The target is an HTH luxR-type domain-containing protein from Actinomycetes.

Target sequence: MRTVAAGAAILSPAVIRRLIDHVADPLAGPRRARARERLTALTGREREVALALGRGLSNAEIGAELGMSVPTAKGHVSRLLSKLDLNNRVQVALLVHDADLPD

Starting minibinder: SSKEKDEILEELYKDDPEGKKVLKKAKNQKNYSEEEVEDFQVIFLKSLKKEGKKDPKKAKETIRRILKVVLNDDDITEEKLDKIFKFIQ

Computed backbone of the complex, before any changes:
Amino acid sequence: MRTVAAGAAILSPAVIRRLIDHVADPLAGPRRARARERLTALTGREREVALALGRGLSNAEIGAELGMSVPTAKGHVSRLLSKLDLNNRVQVALLVHDADLPD
Amino acid sequence: SSKEKDEILEELYKDDPEGKKVLKKAKNQKNYSEEEVEDFQVIFLKSLKKEGKKDPKKAKETIRRILKVVLNDDDITEEKLDKIFKFIQ
């Protein structure tokens, strides 16, 4: 049983510092417009994957919702991260949140 | 401490079925992939945003408690708190 590990994993110093750094960025003023501009470069399929990541969906859940295999969904996530120059799913969620896009 | 972090999540997720599902999964699994942890962290951010819209004063207290418990940061200015709070609205 890993009840203690759950809190430590979710509320890590790294993710909390990432949130702080995101909101403290001096160029954060037009954050919504910049986030929307970056998402405009995505294809329709890529944007659907980005929105699903912003909801916290796993690769399997993304595949089920969008009608693709798990390996295909994983491939889309990898390409999305590379295209946006981001390193992880939390960063995608922060970008999607800034863009304030509908589900 | 890990206990304090669990208490923060339990309080945040009290009325959040999605967050409660994460805690149930966490209780029943021994190991998590990096991707699973990241997805759990996204759900945490969503829940924080929901609390910010529903009860702004409580959300600000939750953020203050997180900074103290997770980062041991007792020197948080009101300006820094306001920026974080603005992000979750």

All structures and binding outcomes here come from computation, with nothing measured.

## Mutant 1

Val22Ile/Lys27Ser/Lys83Leu/Phe87Leu is predicted to bind far less tightly than its parent, the starting design, and cannot be placed on the target with confidence. The binder's Val22, Lys27 and Lys83 only graze the target, whereas Phe87, on helix 5, lies against the target's Leu19, His22, Val23, Leu94 and His97. Losing that ring is the obvious suspect, though the four changes cannot be separated.

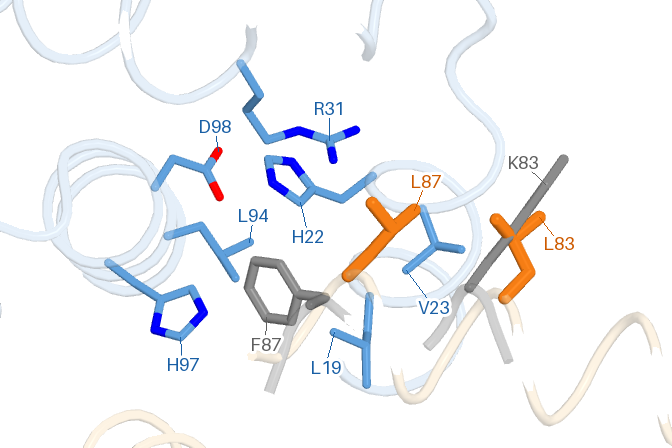
Phe87Leu and Lys83Leu near the target's Leu19, His22, Val23 and His97, with old side chains gray, new ones orange and target residues blue. Each close-up shows one of several predicted models, with close polar atoms joined by dashes; some don't hold up in repeat predictions, and the text doesn't count them.

## Mutant 2

According to the prediction, Phe87Met binds worse than the parent. Methionine still reaches the target's Leu19, His22 and Val23 and keeps the backbone hydrogen bond to His97, but no longer rests against Leu94 or His97. New contacts from the binder's Ile84 and Ile88 do not make up the difference. A flexible chain probably fills this broad site less well than a flat ring.

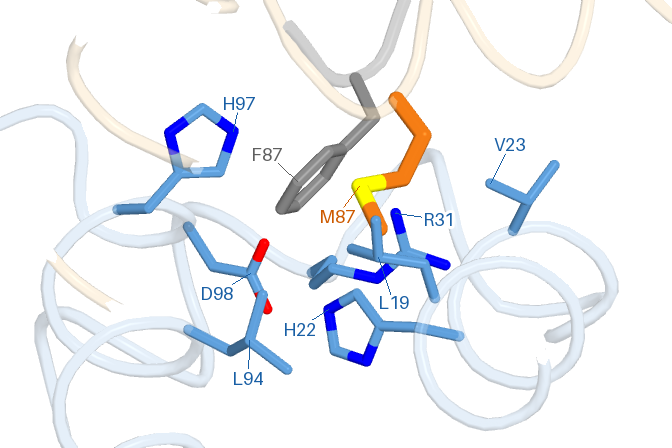
Phe87Met among the target's Leu19, His22, Val23, Leu94 and His97.

## Mutant 3

Glu38Ala comes out as strongly affinity-reducing in the calculation, with no reliable binding mode left. In the parent, Glu38 on helix 3 lies along the target's Asn88, Arg89 and Val90 and hydrogen-bonds to the Arg89 backbone. Alanine has neither the reach nor a carboxylate to accept a backbone NH. Since this change comes alone, it points to Glu38 as an anchor.

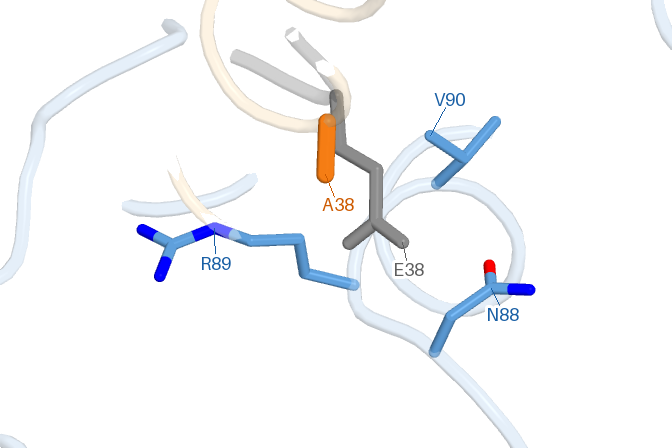
Glu38Ala beside the target's Asn88, Arg89 and Val90.

## Mutant 4

Leu9Met probably makes a much worse binder. Both side chains, on helix 1, touch the target's Ile10 and Leu11, so the contacts do not explain the predicted loss. Branched leucine may simply fit more snugly than methionine, which also has more freedom to lose on burial.

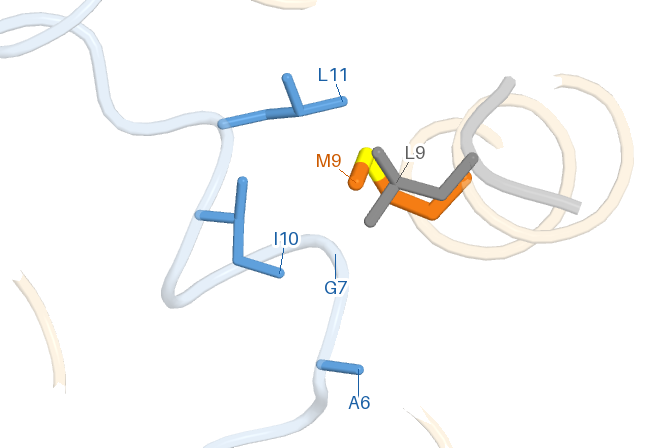
Leu9Met with the target's Ala6, Gly7, Ile10 and Leu11.

## Mutant 5

Adding Ser2Arg/Asn31Ser/Ile66Leu/Phe87Val should make binding far weaker, and the modelled complex becomes uncertain. In the parent, Ser2 touches the target's Val4, Ile66 touches its Ile16, and Asn31 has no steady partner. Valine at 87 is much too short to cover what the ring covers, which fits the earlier results there, but the other changes may contribute.

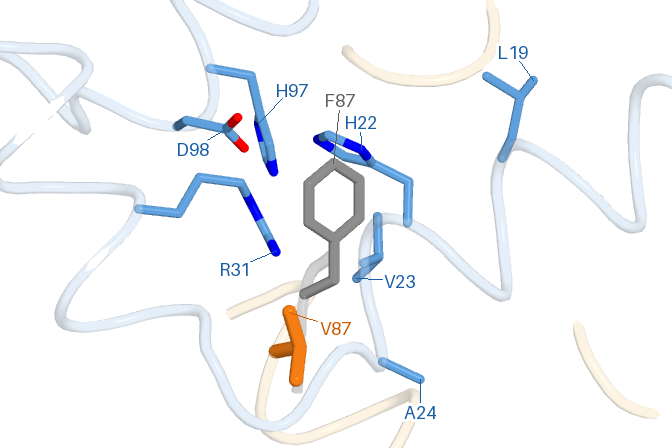
Phe87Val near the target's Leu19, His22, Val23 and His97.

## Mutant 6

The Lys5Leu/Leu45Phe mutant is expected to bind far less tightly than the parent, and finds no convincing position on the target. Lys5 normally lies against the target's Gly7 and Leu11, while Leu45 on helix 3 meets its Leu19 and Leu94. A phenyl ring could crowd those leucines, although the change at 5 may share the blame.

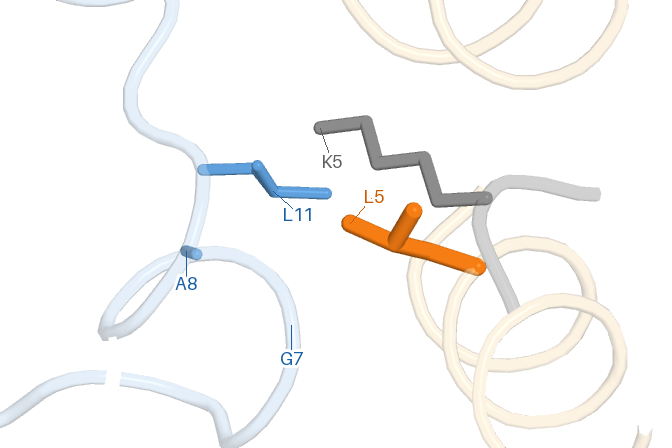
Lys5Leu beside the target's Gly7, Ala8 and Leu11.

## Mutant 7

By the prediction, Phe87Tyr binds better than the parent. The ring keeps the target's Leu19, His22, Val23 and Leu94, gives up His97, and now reaches Arg31 and Asp98, hydrogen-bonding to the latter. Nearby, the binder's Ile84 picks up the target's Leu19, while Leu67 loses its hold on Ile20. The likely lesson is that this site suits an aromatic body with a hydroxyl for its polar rim. This mutant becomes the parent.

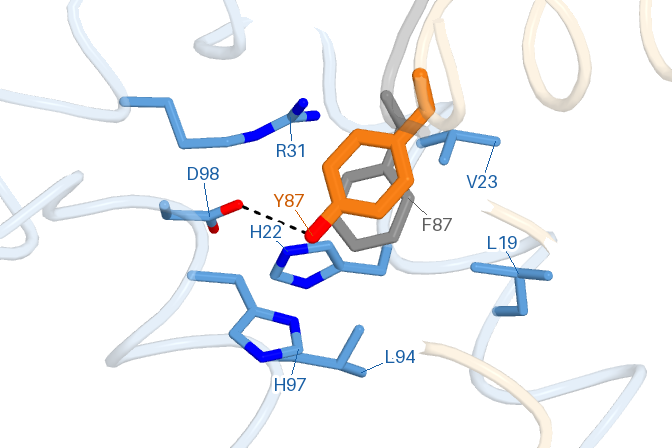
Phe87Tyr with the target's Leu19, His22, Val23, Arg31, Leu94, His97 and Asp98.

## Mutant 8

Lys5Ile/Tyr32Met is computed to be roughly affinity-neutral. Ile5 keeps the target's Gly7 and Leu11 and adds Ala8, and loop residue 32 only brushes the target's Ala9 either way. The binder's Leu9 gains Gly7, but its Ile8 loses Leu11. Contacts seem to be traded with no net gain, and the charge at 5 looks dispensable. Neither change is kept.

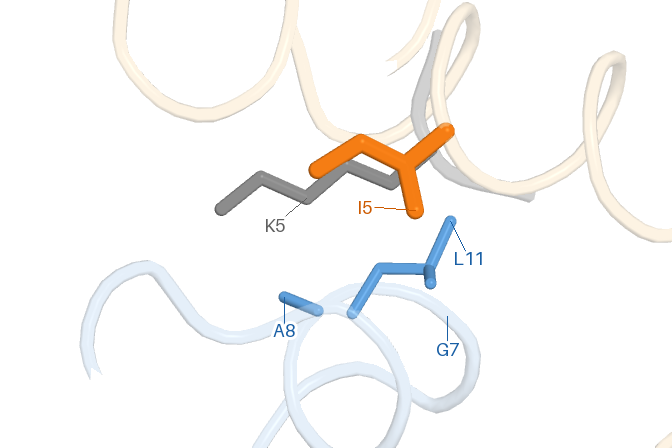
Lys5Ile beside the target's Gly7, Ala8 and Leu11.

## Mutant 9

Lys30Ala/Gln41Glu is probably a far worse binder, and the model cannot settle on a complex. Lys30, in a loop, hardly meets the target. Gln41 on helix 3 hydrogen-bonds to the backbone of the target's Ala9 and Ile10 and rests on Ile10 and Val15. Glutamate has the same shape but cannot donate to backbone carbonyls, and would put a charge among nonpolar groups. That is plausible, but Lys30Ala is not excluded.

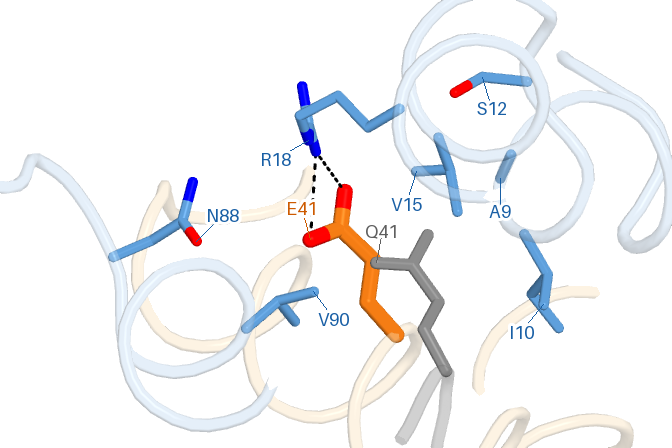
Gln41Glu near the target's Ala9, Ile10 and Val15.

## Mutant 10

Introducing Asn31Trp/Gln41Tyr should weaken binding greatly, again leaving no dependable placement. Asn31 has no lasting contact to lose, though a tryptophan could disturb its loop. Tyrosine at 41 would struggle to reproduce the glutamine's hydrogen bonds to the target's Ala9 and Ile10. Both substitutions at 41 remove the amide, so it may be what matters, but neither is tested alone.

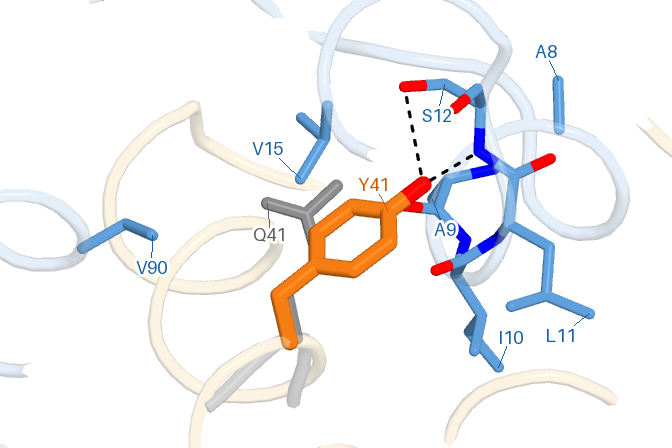
Gln41Tyr near the target's Ala9, Ile10, Leu11 and Val15.

## Mutant 11

The Asp75Glu/Leu81Ile mutant is predicted to bind more tightly than the parent. Loop residue 75 forms a salt bridge with the target's Arg17 both before and after, and residue 81 on helix 5 stays clear of the target. The longer acid might meet the arginine more comfortably, or isoleucine might settle the binder's own fold; the contacts cannot tell us. Both changes go into the new parent.

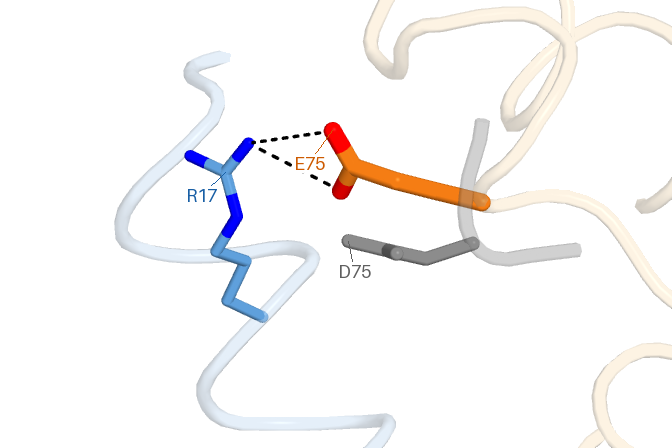
Asp75Glu with the target's Arg17.

## Mutant 12

According to the model, Lys5Glu/Glu38Ile/Lys49Arg/Leu67Ala binds far worse than the parent, with no trustworthy arrangement of the two chains. In the parent, Lys5 hydrogen-bonds to the backbone of the target's Leu11, Lys49 leans on its His97, and Leu67 skims its Ile16 and Ile20. Isoleucine at 38 cannot make the glutamate's hydrogen bond to the target's Arg89. Given the alanine result, that might suffice, though it is not isolated here.

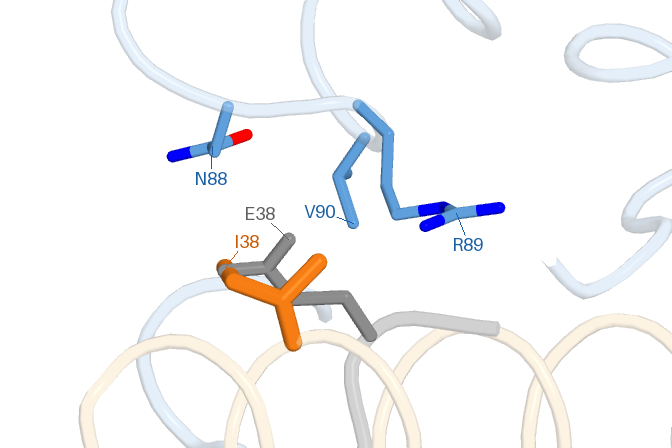
Glu38Ile beside the target's Asn88, Arg89 and Val90.

## Mutant 13

Ile8Phe/Leu9Trp/Asp39Glu/Lys80Trp is calculated to reduce affinity sharply, and its position on the target is unresolved. The parent's Ile8 and Leu9 sit against the target's Leu11, Asp39 forms a salt bridge with its Arg89, and Lys80 touches its Ile20. All four replacements are larger, so crowding is a reasonable guess, particularly at 9, where even methionine fares badly.

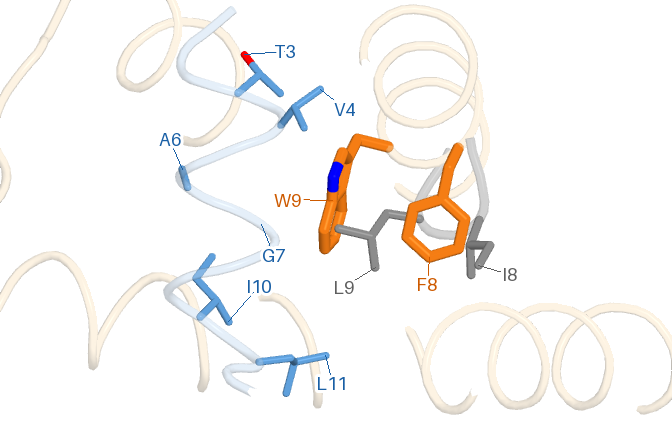
Leu9Trp and Ile8Phe near the target's Gly7, Ile10 and Leu11.

## Mutant 14

Lys46Met is probably a neutral change for binding. Lysine, on helix 3, lies against the target's Arg55 and hydrogen-bonds to its backbone; methionine keeps the packing and drops the bond. The bond may be worth little, or its loss may be offset by removing a positive charge beside an arginine. The parent keeps Lys46.

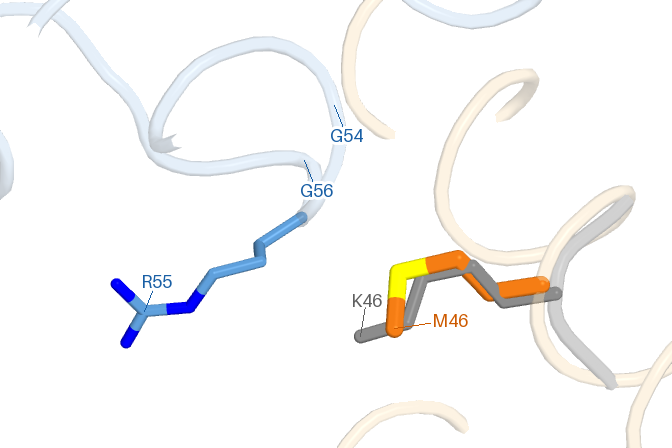
Lys46Met with the target's Gly54, Arg55 and Gly56.

## Mutant 15

Making Lys30Arg should leave binding far weaker. Lysine just brushes the target's Thr3 and Val4, arginine just brushes its Arg2, and elsewhere the binder's Val70 loses the target's Leu11. These small shifts do not account for so large a predicted drop. The result also cautions against blaming Gln41Glu alone in mutant 9, where Lys30 changes too.

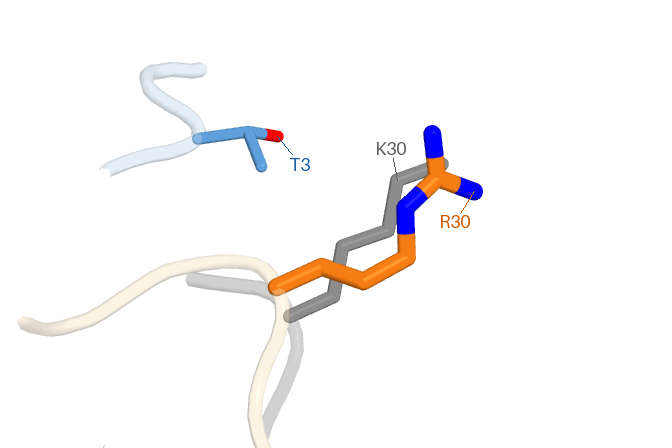
Lys30Arg near the target's Thr3.

## Mutant 16

The Glu51Gln/Glu61Lys/Asn72Pro/Lys86Glu mutant is expected to bind more tightly than the parent. None of the original residues contacts the target steadily, and of the new ones only Pro72 comes near, grazing the target's Arg17. The binder's Phe44 also regains the contact with the target's Ile16 that it has in the starting design. Proline may stiffen its loop, or the redistributed charges may steady the helices, but no one change can be credited. All four are carried forward.

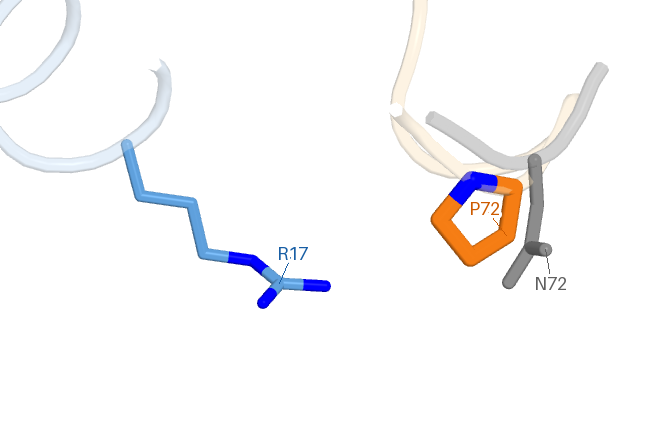
Asn72Pro near the target's Arg17.

## Mutant 17

In the prediction, Lys30Met/Glu38Gln/Asp39Asn/Phe40Ile binds far worse than the parent, and no credible complex emerges. Turning Glu38 and Asp39 into amides keeps their size but removes their charge beside the target's Arg89, ruling out the Asp39 salt bridge. That is a likely cost, though the mutant also replaces Phe40, which touches the target's Ile10, and the sensitive Lys30.

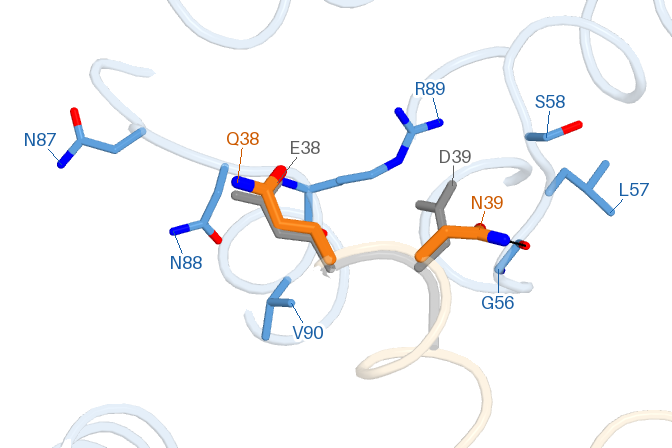
Glu38Gln and Asp39Asn near the target's Gly56, Asn88, Arg89 and Val90.

## Mutant 18

Ile43Leu is modelled as affinity-reducing. Either isomer, on helix 3, rests against the target's Gly56, but with leucine the binder's Leu45 loses the target's Leu94, and Lys46 loses its hydrogen bond to the Arg55 backbone. Since Lys46Met gives up that bond at no apparent cost, a small shift in how the helix sits is the likelier explanation. Ile43 stays.

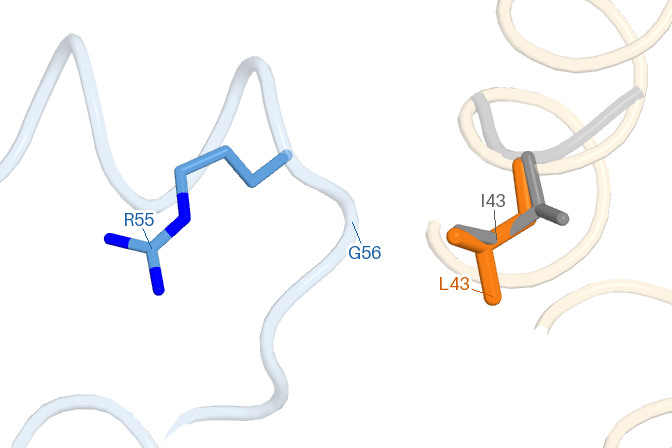
Ile43Leu beside the target's Arg55 and Gly56.

## Mutant 19

Glu35Lys/Glu38Asn is likely a far worse binder, and cannot be docked with any certainty. In the parent, Glu35 on helix 3 hydrogen-bonds to the target's Asn59 and forms a salt bridge with its Arg89. Lysine would face that arginine with a like charge, while asparagine at 38 is neutral and shorter than glutamate. Either could undermine the acidic cluster.

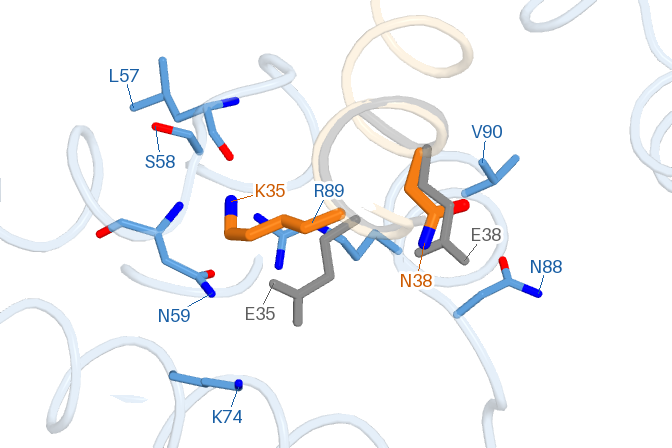
Glu38Asn and Glu35Lys, laid onto the parent's pose, near the target's Asn59, Lys74, Asn88, Arg89 and Val90.

## The resulting design

The best design is mutant 16, which carries Glu51Gln/Glu61Lys/Asn72Pro/Asp75Glu/Leu81Ile/Lys86Glu/Phe87Tyr relative to the start. It is predicted to bind far better than the starting design, with a confidently modelled interface.

Final sequence: SSKEKDEILEELYKDDPEGKKVLKKAKNQKNYSEEEVEDFQVIFLKSLKKQGKKDPKKAKKTIRRILKVVLPDDEITEEKIDKIFEYIQ

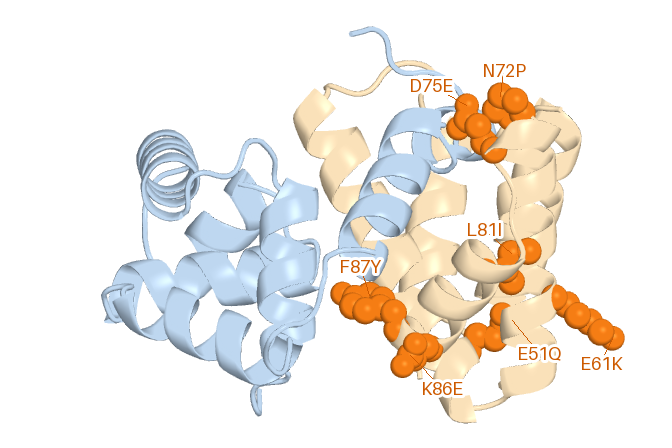
The whole final complex, with the target pale blue, the binder pale orange and the side chains that differ from the start as orange spheres.

## What this target wants

The predictions favor an acidic face on the binder's helix 3, with Glu35, Glu38 and Asp39 gathered around the target's Arg89. The evidence is firmest for Glu38: every mutant replacing it fares badly, including the lone alanine change. Further along, they favor keeping the Gln41 amide for the backbone of the target's Ala9 and Ile10, and isoleucine at 43. The binder's Phe40, Val42, Phe44 and Leu45 supply nonpolar packing, though none is tested singly.

At binder position 87 the models prefer an aromatic ring, best of all tyrosine, which covers the target's Leu19, Val23 and Leu94 and hydrogen-bonds to its Asp98. They also favor leucine at 9 against the target's Ile10 and Leu11. An acid at 75 pairs with the target's Arg17, with glutamate favored only in combination with Ile81. Positions 5 and 46 appear more forgiving, accepting isoleucine and methionine respectively.

The predictions argue against neutralizing or reversing the acidic cluster, putting an aliphatic residue at 87, or forcing bulkier groups into existing contacts. Even conservative swaps at Leu9, Lys30 and Ile43 are computed to cost affinity. Apart from Tyr87, the predicted gains come from grouped changes at the edge of the interface or away from it, with the central contacts left in place.